Lab notebook: pairing a small binder with the final strand of FcuA

The target is FcuA, the ferrichrome receptor from Luteibacter sp., an outer-membrane protein that takes up iron bound to the siderophore ferrichrome. The chain used here may be only one domain of it. The chemical problem lies at its C-terminal end, where the strand from T134 to F143 offers a binder two things at once. One is a run of backbone groups that can hydrogen-bond to another strand. The other is a mixed row of side chains: greasy L136 and L137, small polar S138 and S140, acidic D142 and aromatic F143. The loop residues A131, P132 and R133 sit just before this strand, and the positive charge of K100 is close by. A binder has to satisfy the backbone and also match a surface whose character changes every residue or two.

Target sequence: MSLFGEPMHGLRLLGGLTYIDARLRKTPDGVNEGNPATGVPNYLAKLNVEWDVPGVPGLTLTGRVTRMSKQYVNPTNTLSIPGYTLWDAGARYAMKVGGKDVTLRASVANLTNKAYWASASYLSPGVYLGAPRTVLLSASMDF

Starting binder, 64 residues: GRLDIYLLVREDVAILAIYDEDRDGERYLEVWRWDLRTDDPPEEVVRERPGAPRPTPDDLRHYV

This is the structural model for those sequences.
């Protein structure tokens, strides 16, 4: 299920909620049949928010929340990684300097510095530590 | 032409990337890395590279 809208002037939402019931089917001799597939969470939710700040032309604040449910990492479902929630926030500011377009950006990924296990994909046998809190600042100019 | 300056900070590492595309479309990339736990000067990990593609935030993570 996906959501896109602008419920108020200058406020934009983009989100999605995915429920996945992926299970092993038609396994040899029924072994592990019916078990959740590895690397596939039951729930994945994301919500992105952007807000154009009233009275400050060119300034936009941004936020994102990501929820990932528990995942199994083996077909017998005896090993799992816990679910997690990640929060991101940022801002961008568009301005003119000497007639040239300049964009300033600041963002923080993983605001709470949540320690979590990530999975590369269901095609990879391993999992790895998710990225810690990361600050990104940028300035761009077209000329 | 285009100029991009990026500063990425993760834990005790800082990455500065400077991307320049002149009006003829020539592209240059320069990347510096700091260990913020020390007073050591930054290390230039990418010397001014002609023809470099414009970096993304994900690209900068490789220098951490």
């Amino acid at each position: 299920m996906s959501l896109f809208g602008e419920p108020m002037h200058g406020l934009r939402l983009l989100g999605g909620l995915t429920y996945i019931d992926a299970r092993l089917r038609k396994t040899p001799d029924g072994v592990n049949e019916g078990n959740p597939a590895t690397g596939v969470p039951n729930y994945l939710a994301k919500l992105n928010v952007e807000w154009d700040v009233p009275g400050v032309p060119g300034l936009t604040l941004t936020g994102r929340v990501t929820r990932m449910s528990k995942q199994y990492v083996n077909p017998t479902n005896t090993l799992s990684i816990p679910g997690y929630t990640l929060w991101d926030a940022g801002a961008r500011y568009a301005m003119k300097v000497g007639g040239k377009d300049v964009t300033l950006r600041a963002s923080v990924a993983n605001l709470t510095n949540k320690a979590y296990w990530a999975s590369a994909s269901y095609l990879s046998p391993g999992v790895y530590l998710g990225a810690p809190r990361t600050v990104l600042l940028s300035a761009s100019m077209d000329f | 032409g285009r100029l991009d300056i990026y500063l990425l900070v993760r834990e005790d590492v800082a990455i500065l990337a400077i991307y320049d595309e002149d009006r003829d479309g020539e592209r240059y990339l320069e990347v510096w890395r700091w260990d913020l736990r020390t007073d050591d000067p930054p290390e230039e990990v990418v010397r001014e590279r002609p023809g470099a593609p414009r970096p993304t935030p994900d690209d900068l993570r490789h220098y951490v």

Nothing here comes from the bench: the structures are computed, and each effect is called from how favorably a structure prediction model rates the interface.

In the starting model, the binder's first strand runs alongside the target's last one, in the opposite direction. The backbones of binder residues G1, L3, I5, L7 and V9 hydrogen-bond with the backbones of target residues F143, M141, A139, L137 and V135. Between them, R2 forms a salt bridge with D142, D4 hydrogen-bonds to S140, Y6 rests on S138 and L8 on T134. Just beyond, R10 and E11 lie against P132. From elsewhere in the binder, R23 reaches F143 and P57 reaches L136. This is the current lead, and each candidate is compared with whichever design holds that place at the time.

The first candidate carries P57->Y. P57 sits in the binder's first helix, where its compact ring lies against L136 of the target. Predicted binding affinity following P57->Y turns out about unchanged, so the current lead stays. Y57 makes only slight contact with T134 and L136, while the binder's L8 now reaches L136 as well. That new contact may offset what the helix loses.

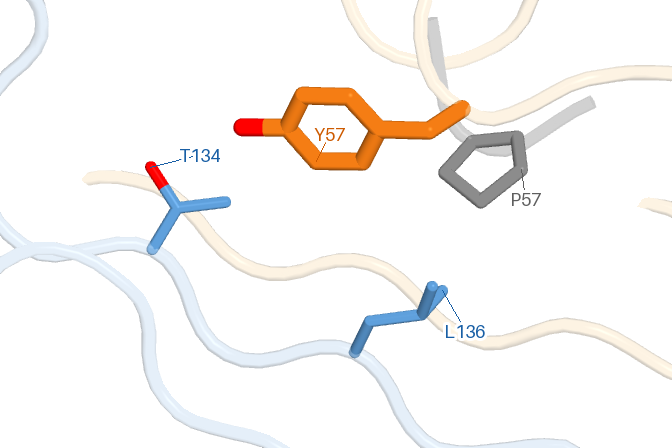
Close-up of P57->Y with target residues T134 and L136; the old side chain is gray, the new one orange and the target's residues blue. Only one of the repeated predictions is pictured each time, with dashes for its possible hydrogen bonds; only those that persist from model to model count as bonds in the text.

Next is L7->Q, in the middle of the binder's first strand. L7 pairs with L137 through its backbone and also covers it with its side chain. Carrying L7->Q, the complex with the target appears far less stable than the current lead in the model, and the swap is dropped. The binder is no longer placed with any confidence, so there are no new contacts to read. A likely reason is that glutamine brings a polar amide to a spot where leucine met leucine.

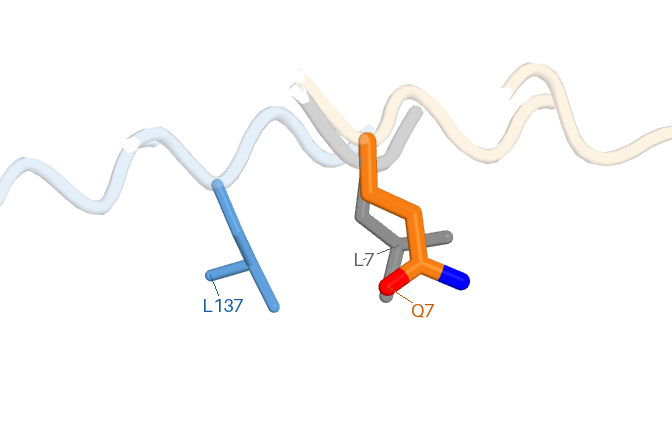
Close-up of L7->Q with target residue L137.

The next candidate makes two swaps, L8->Q and E21->P. L8, on the first strand, rests on T134; E21, on the second strand, only grazes F143. For this pair, the model expects binding to fall sharply, and the lead is kept. The pose is too uncertain to show what either new residue does. Glutamine is more polar than leucine and proline is a poor fit within a strand, so either could be responsible, and the pair can't be split.

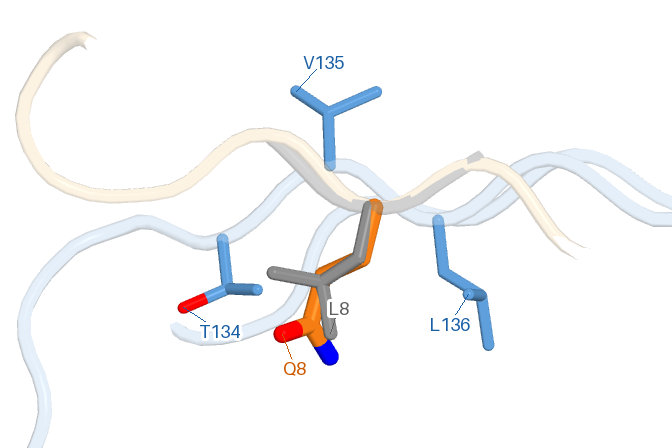
Close-up of L8->Q with target residues T134, V135 and L136.

Now both ends of the first strand change together, with R2->V and R10->F. R2 holds the salt bridge to D142, while R10 lies along P132 and hydrogen-bonds to T134. Predicted binding affinity following R2->V and R10->F turns out much lower, and neither swap is carried forward. Again the binder has no dependable position. Valine can't pair with the charge on D142, which may be part of the cost, but the share owed to phenylalanine at position 10 is unknown.

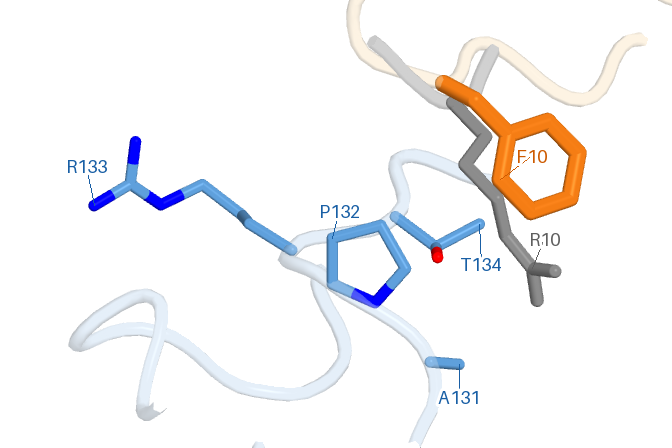
Close-up of R10->F with target residues A131, P132, R133 and T134.

Another double candidate combines I5->N, in the first strand, with P57->M, in the helix. I5 meets A139 through a backbone hydrogen bond, and P57 covers L136. Carrying I5->N and P57->M, the complex with the target appears far less stable than the current lead, by the model's reckoning, and the lead remains. No trustworthy contacts survive for either residue. Asparagine puts a polar side chain where a greasy one was, a plausible source of trouble, though P57->M hasn't been tried alone.

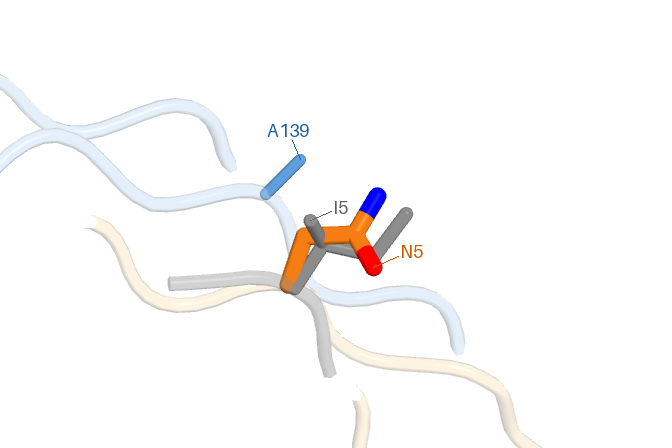
Close-up of I5->N, laid onto the earlier design's pose, with target residue A139.

Position 7 comes up again with L7->F, which trades one greasy side chain for a larger, aromatic one opposite L137. For L7->F, the model expects binding to hold at about the same level, so the lead doesn't change. F7 keeps both the backbone hydrogen bond and the side-chain contact with L137, and L8 additionally reaches L136. The likely reason for the even result is that phenylalanine is still hydrophobic.

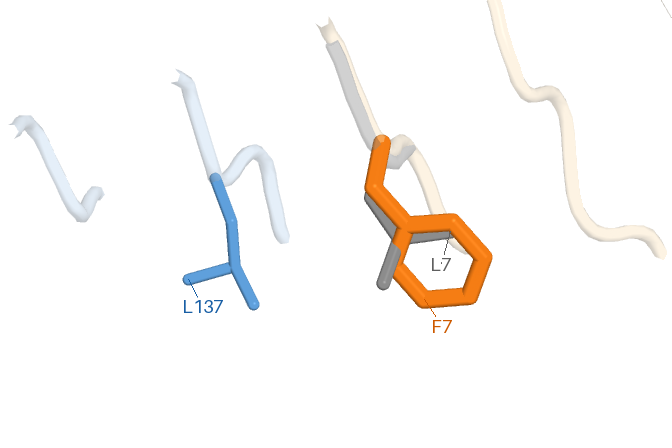
Close-up of L7->F with target residue L137.

The next candidate carries R2->W alone, at the binder residue whose positive charge meets D142. Predicted binding affinity following R2->W turns out lower, and arginine stays in the lead. W2 lies across S140, M141 and D142, so it touches more of the target than R2 did, but the salt bridge is gone. The broad aromatic surface probably doesn't repay the lost charge pairing.

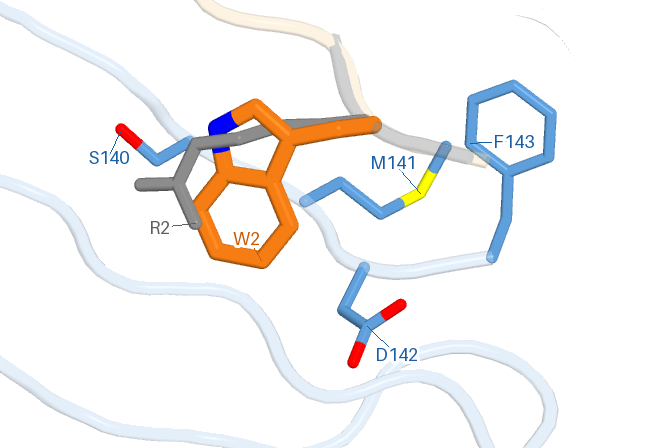
Close-up of R2->W with target residues S140, M141, D142 and F143.

R23->V moves to a binder loop. R23 rests against F143 but also places its positive charge near K100, which carries the same charge. Carrying R23->V, the complex with the target appears about as stable as the current lead in the prediction, so the lead stands. V23 still touches F143, and the like charges no longer face each other. Any relief from that may be balanced by valine's smaller reach.

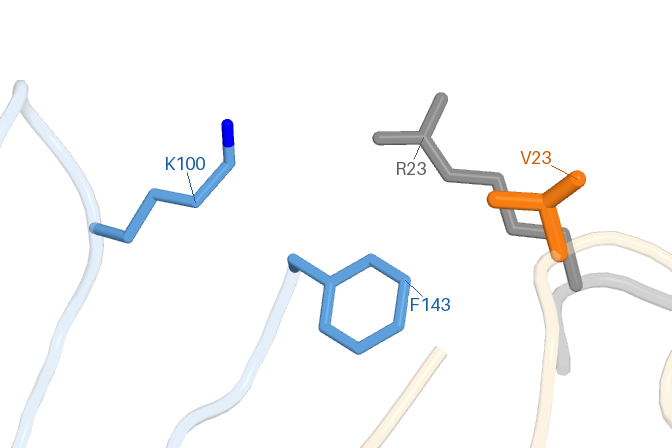
Close-up of R23->V with target residues K100 and F143.

Two neighbors on the first strand change next, L7->V and L8->I. L7 pairs with and covers L137; L8 rests on T134. For this pair, the model expects binding to hold, more or less, and the lead is unchanged. V7 keeps the backbone hydrogen bond but loses the side-chain contact with L137, while I8 shifts from T134 to L136. Both new residues are still greasy, which may be why the strand tolerates them together.

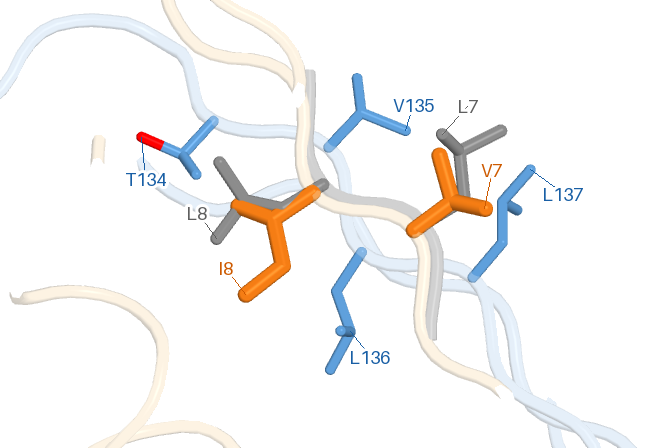
Close-up of L7->V and L8->I with target residues T134, V135, L136 and L137.

The following candidate joins R2->Q and I5->L. R2 makes the salt bridge to D142, and I5 pairs with the backbone of A139. Predicted binding affinity following R2->Q and I5->L turns out lower, so both are set aside. Q2 hydrogen-bonds to D142, L5 keeps its backbone bond to A139, and L8 gains contact with L136. Glutamine offers polarity without a charge, a reasonable suspect, but leucine at position 5 can't be cleared from this pair.

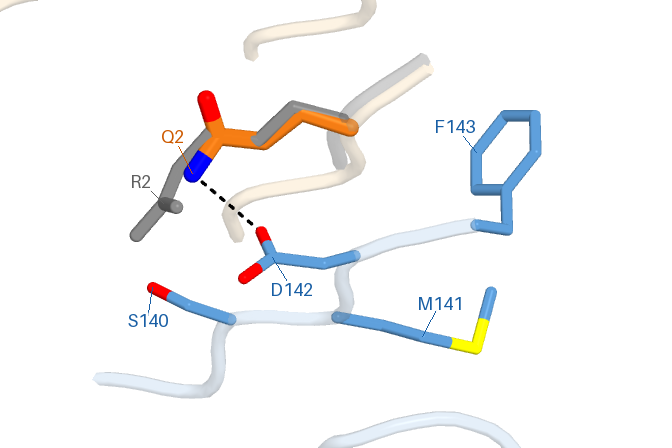
Close-up of R2->Q with target residues S140, M141, D142 and F143.

L7->E comes together with E21->K. L7 covers L137 and pairs with its backbone, and E21 brushes F143 from the second strand. Carrying L7->E and E21->K, the complex with the target appears less stable than the current lead in the model, and the lead is retained. E7 keeps the backbone bond but not the side-chain contact with L137; K21 touches F143 as lightly as E21 did, and R10 now also rests on T134. A charged side chain beside greasy L137 is the likelier cost, though the lysine's part isn't isolated.

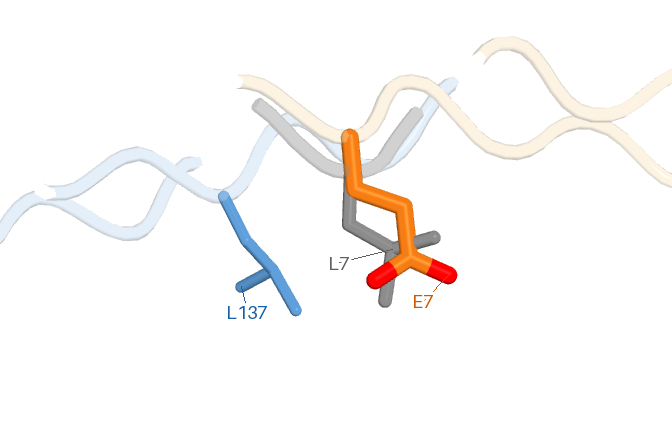
Close-up of L7->E with target residue L137.

Y6->A and R61->Q make up the next candidate. Y6, on the first strand, lies over S138, and R61, in the helix, has no lasting contact with the target. For this pair, the model expects binding to hold at roughly its present level, and the lead stays. A6 still meets S138, and Q61 is as detached as R61 was. Yet D4 loses its hydrogen bond to S140 and L7 its side-chain contact with L137, so the contacts don't explain why the result is even.

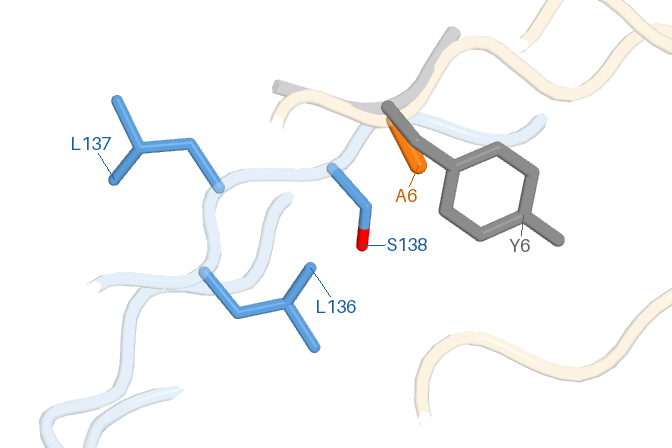
Close-up of Y6->A with target residues L136, L137 and S138.

With I5->V, position 5 is tested on its own. I5 is tied to A139 by a backbone hydrogen bond. Predicted binding affinity following I5->V turns out about unchanged, and isoleucine remains in the lead. V5 makes the same backbone bond, and L8 also reaches L136. Valine is only slightly smaller and just as hydrophobic, which likely accounts for the match.

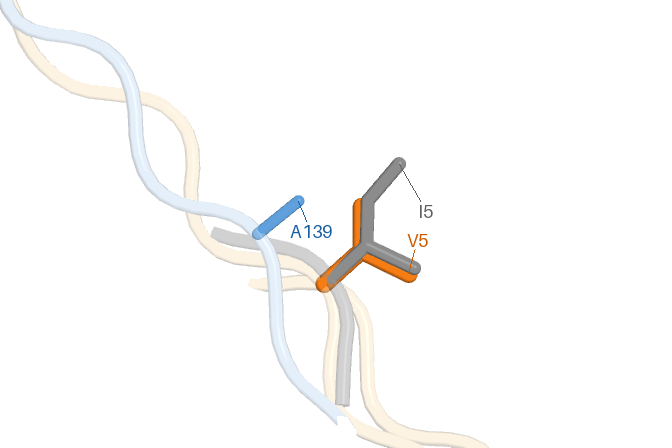
Close-up of I5->V with target residue A139.

R10->Q is next, near the end of the first strand. R10 lies along P132 and hydrogen-bonds to T134. Carrying R10->Q, the complex with the target appears more stable than the current lead, according to the prediction, so this candidate becomes the lead and Q10 is carried forward. Q10 still lies against P132 but doesn't keep the bond to T134 in this model, and L8 gains L136, a contact also seen in candidates that did no better. The contacts therefore explain little; removing a positive charge from a stretch that includes the target's R133 may help.

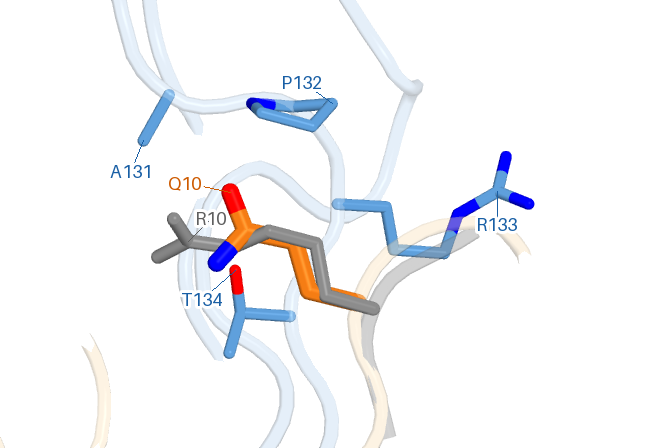
Close-up of R10->Q with target residues A131, P132, R133 and T134.

Built on that lead, the next candidate carries D20->L and R61->Y. D20, on the second strand, has no lasting contact with the target, and R61, in the helix, only grazes A131. For this pair, the model expects binding to rise, and both swaps join the lead. L20 now rests on F143, Y61 covers A131 and T134, and R23 also comes against F143. Two charged residues with little to do have given way to hydrophobic and aromatic contact, the probable reason, though their shares can't be separated.

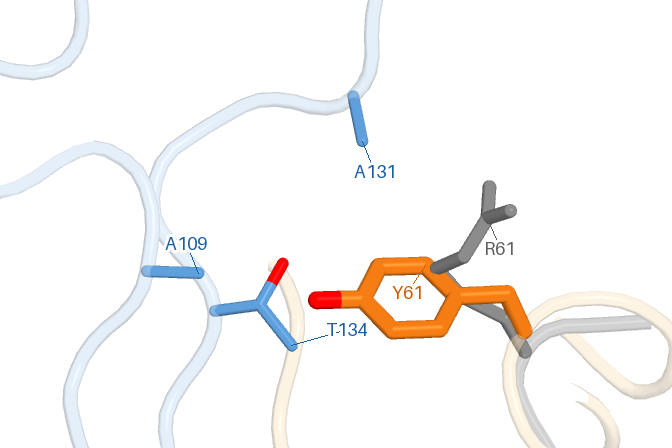
Close-up of R61->Y with target residues A109, A131 and T134.

Tyrosine then appears at two more places, through L8->Y and R23->Y. In the present lead, L8 touches T134 and L136, while R23 lies on F143 with its charge near that of K100. Predicted binding affinity following L8->Y and R23->Y turns out lower, and the lead holds its place. Both new tyrosines keep their predecessors' neighbors, but Y61 lets go of A131 and T134. That loss may explain the drop; which swap causes it remains open.

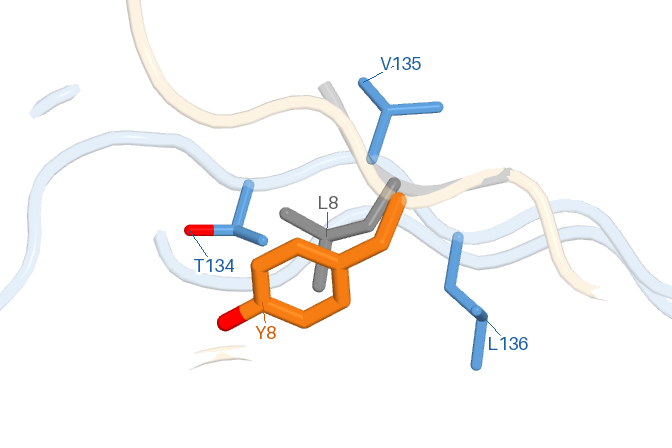
Close-up of L8->Y with target residues T134, V135 and L136.

At the very start of the first strand, G1->W replaces the smallest residue with the largest. G1 meets F143 only through a backbone hydrogen bond. Carrying G1->W, the complex with the target appears less stable than the current lead in the model, so glycine stays. W1 keeps that bond and adds aromatic contact with F143, but L20 comes away from F143, Y6 from L136, and R23 is no longer near K100. The bulky side chain may be displacing contacts that were already useful.

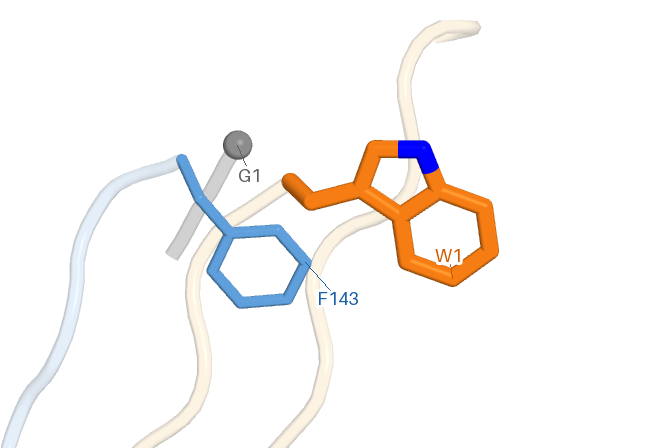
Close-up of G1->W with target residue F143.

L7->F returns, now on the improved lead, where L7 again pairs with L137 and covers it. For L7->F, the model expects binding to hold at about the same level, and leucine is kept. F7 makes the same backbone bond and the same side-chain contact. As before, the likely reason is that one hydrophobic side chain stands in for another.

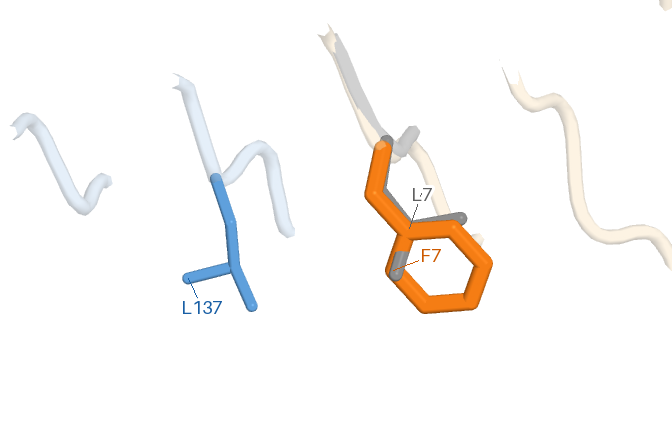
Close-up of L7->F with target residue L137.

The best design overall is therefore the lead carrying R10->Q, D20->L and R61->Y, and its predicted advantage over the starting binder is large. In its confident computed pose, the backbone pairing along the first strand is intact, R2 meets both D142 and S140, and Q10 touches P132 and T134, with a hydrogen bond to the latter.

Final binder: GRLDIYLLVQEDVAILAIYLEDRDGERYLEVWRWDLRTDDPPEEVVRERPGAPRPTPDDLYHYV

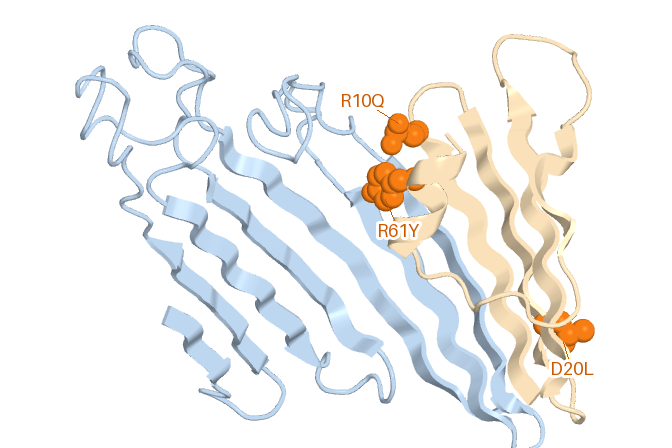
The whole final complex, with the target pale blue, the binder pale orange, and the side chains that differ from the start shown as orange spheres.

What this target wants, as far as the predictions go, is first a strand that pairs with its last one. Binder positions 1, 3, 5, 7 and 9 carry that pairing through their backbones, but the pairing alone isn't enough, since E7 and W1 keep their backbone bonds in candidates that are predicted to bind less well.

Position 7 faces L137 and favors a hydrophobic side chain. Leucine and phenylalanine rate alike, valine is tolerated alongside I8, glutamine alone is very costly, and glutamate falls in a pair. Position 5 accepts isoleucine or valine; leucine and asparagine there were tried only in pairs that fell. Position 8 seems to want a greasy side chain too, with leucine or isoleucine the safer choices, though its glutamine and tyrosine versions both came with a second swap.

Position 2 favors arginine, whose positive charge answers D142. Tryptophan alone is predicted to be worse, and the pairs containing glutamine or valine also fall. Position 10 favors neutral, polar glutamine over arginine, while phenylalanine there was tested only beside the loss of R2. Position 1 is best left as glycine, because added bulk seems to cost more than its contact with F143 returns.

Away from the first strand, leucine at position 20 and tyrosine at position 61 are favored as a pair, reaching F143 at one end of the site and A131 and T134 at the other. Positions 23 and 57 look more forgiving: valine at the first and tyrosine at the second each made little difference alone. Alanine at position 6 also passed without a predicted loss, though only alongside R61->Q.

The predictions advise against polar or charged side chains opposite L137, against giving up the charge that meets D142, and against bulk that pushes neighboring residues off the target. They also caution against simply counting contacts, since W1 and W2 both gain surface and still rate lower. Whether any of these designs binds FcuA is unknown until it is measured.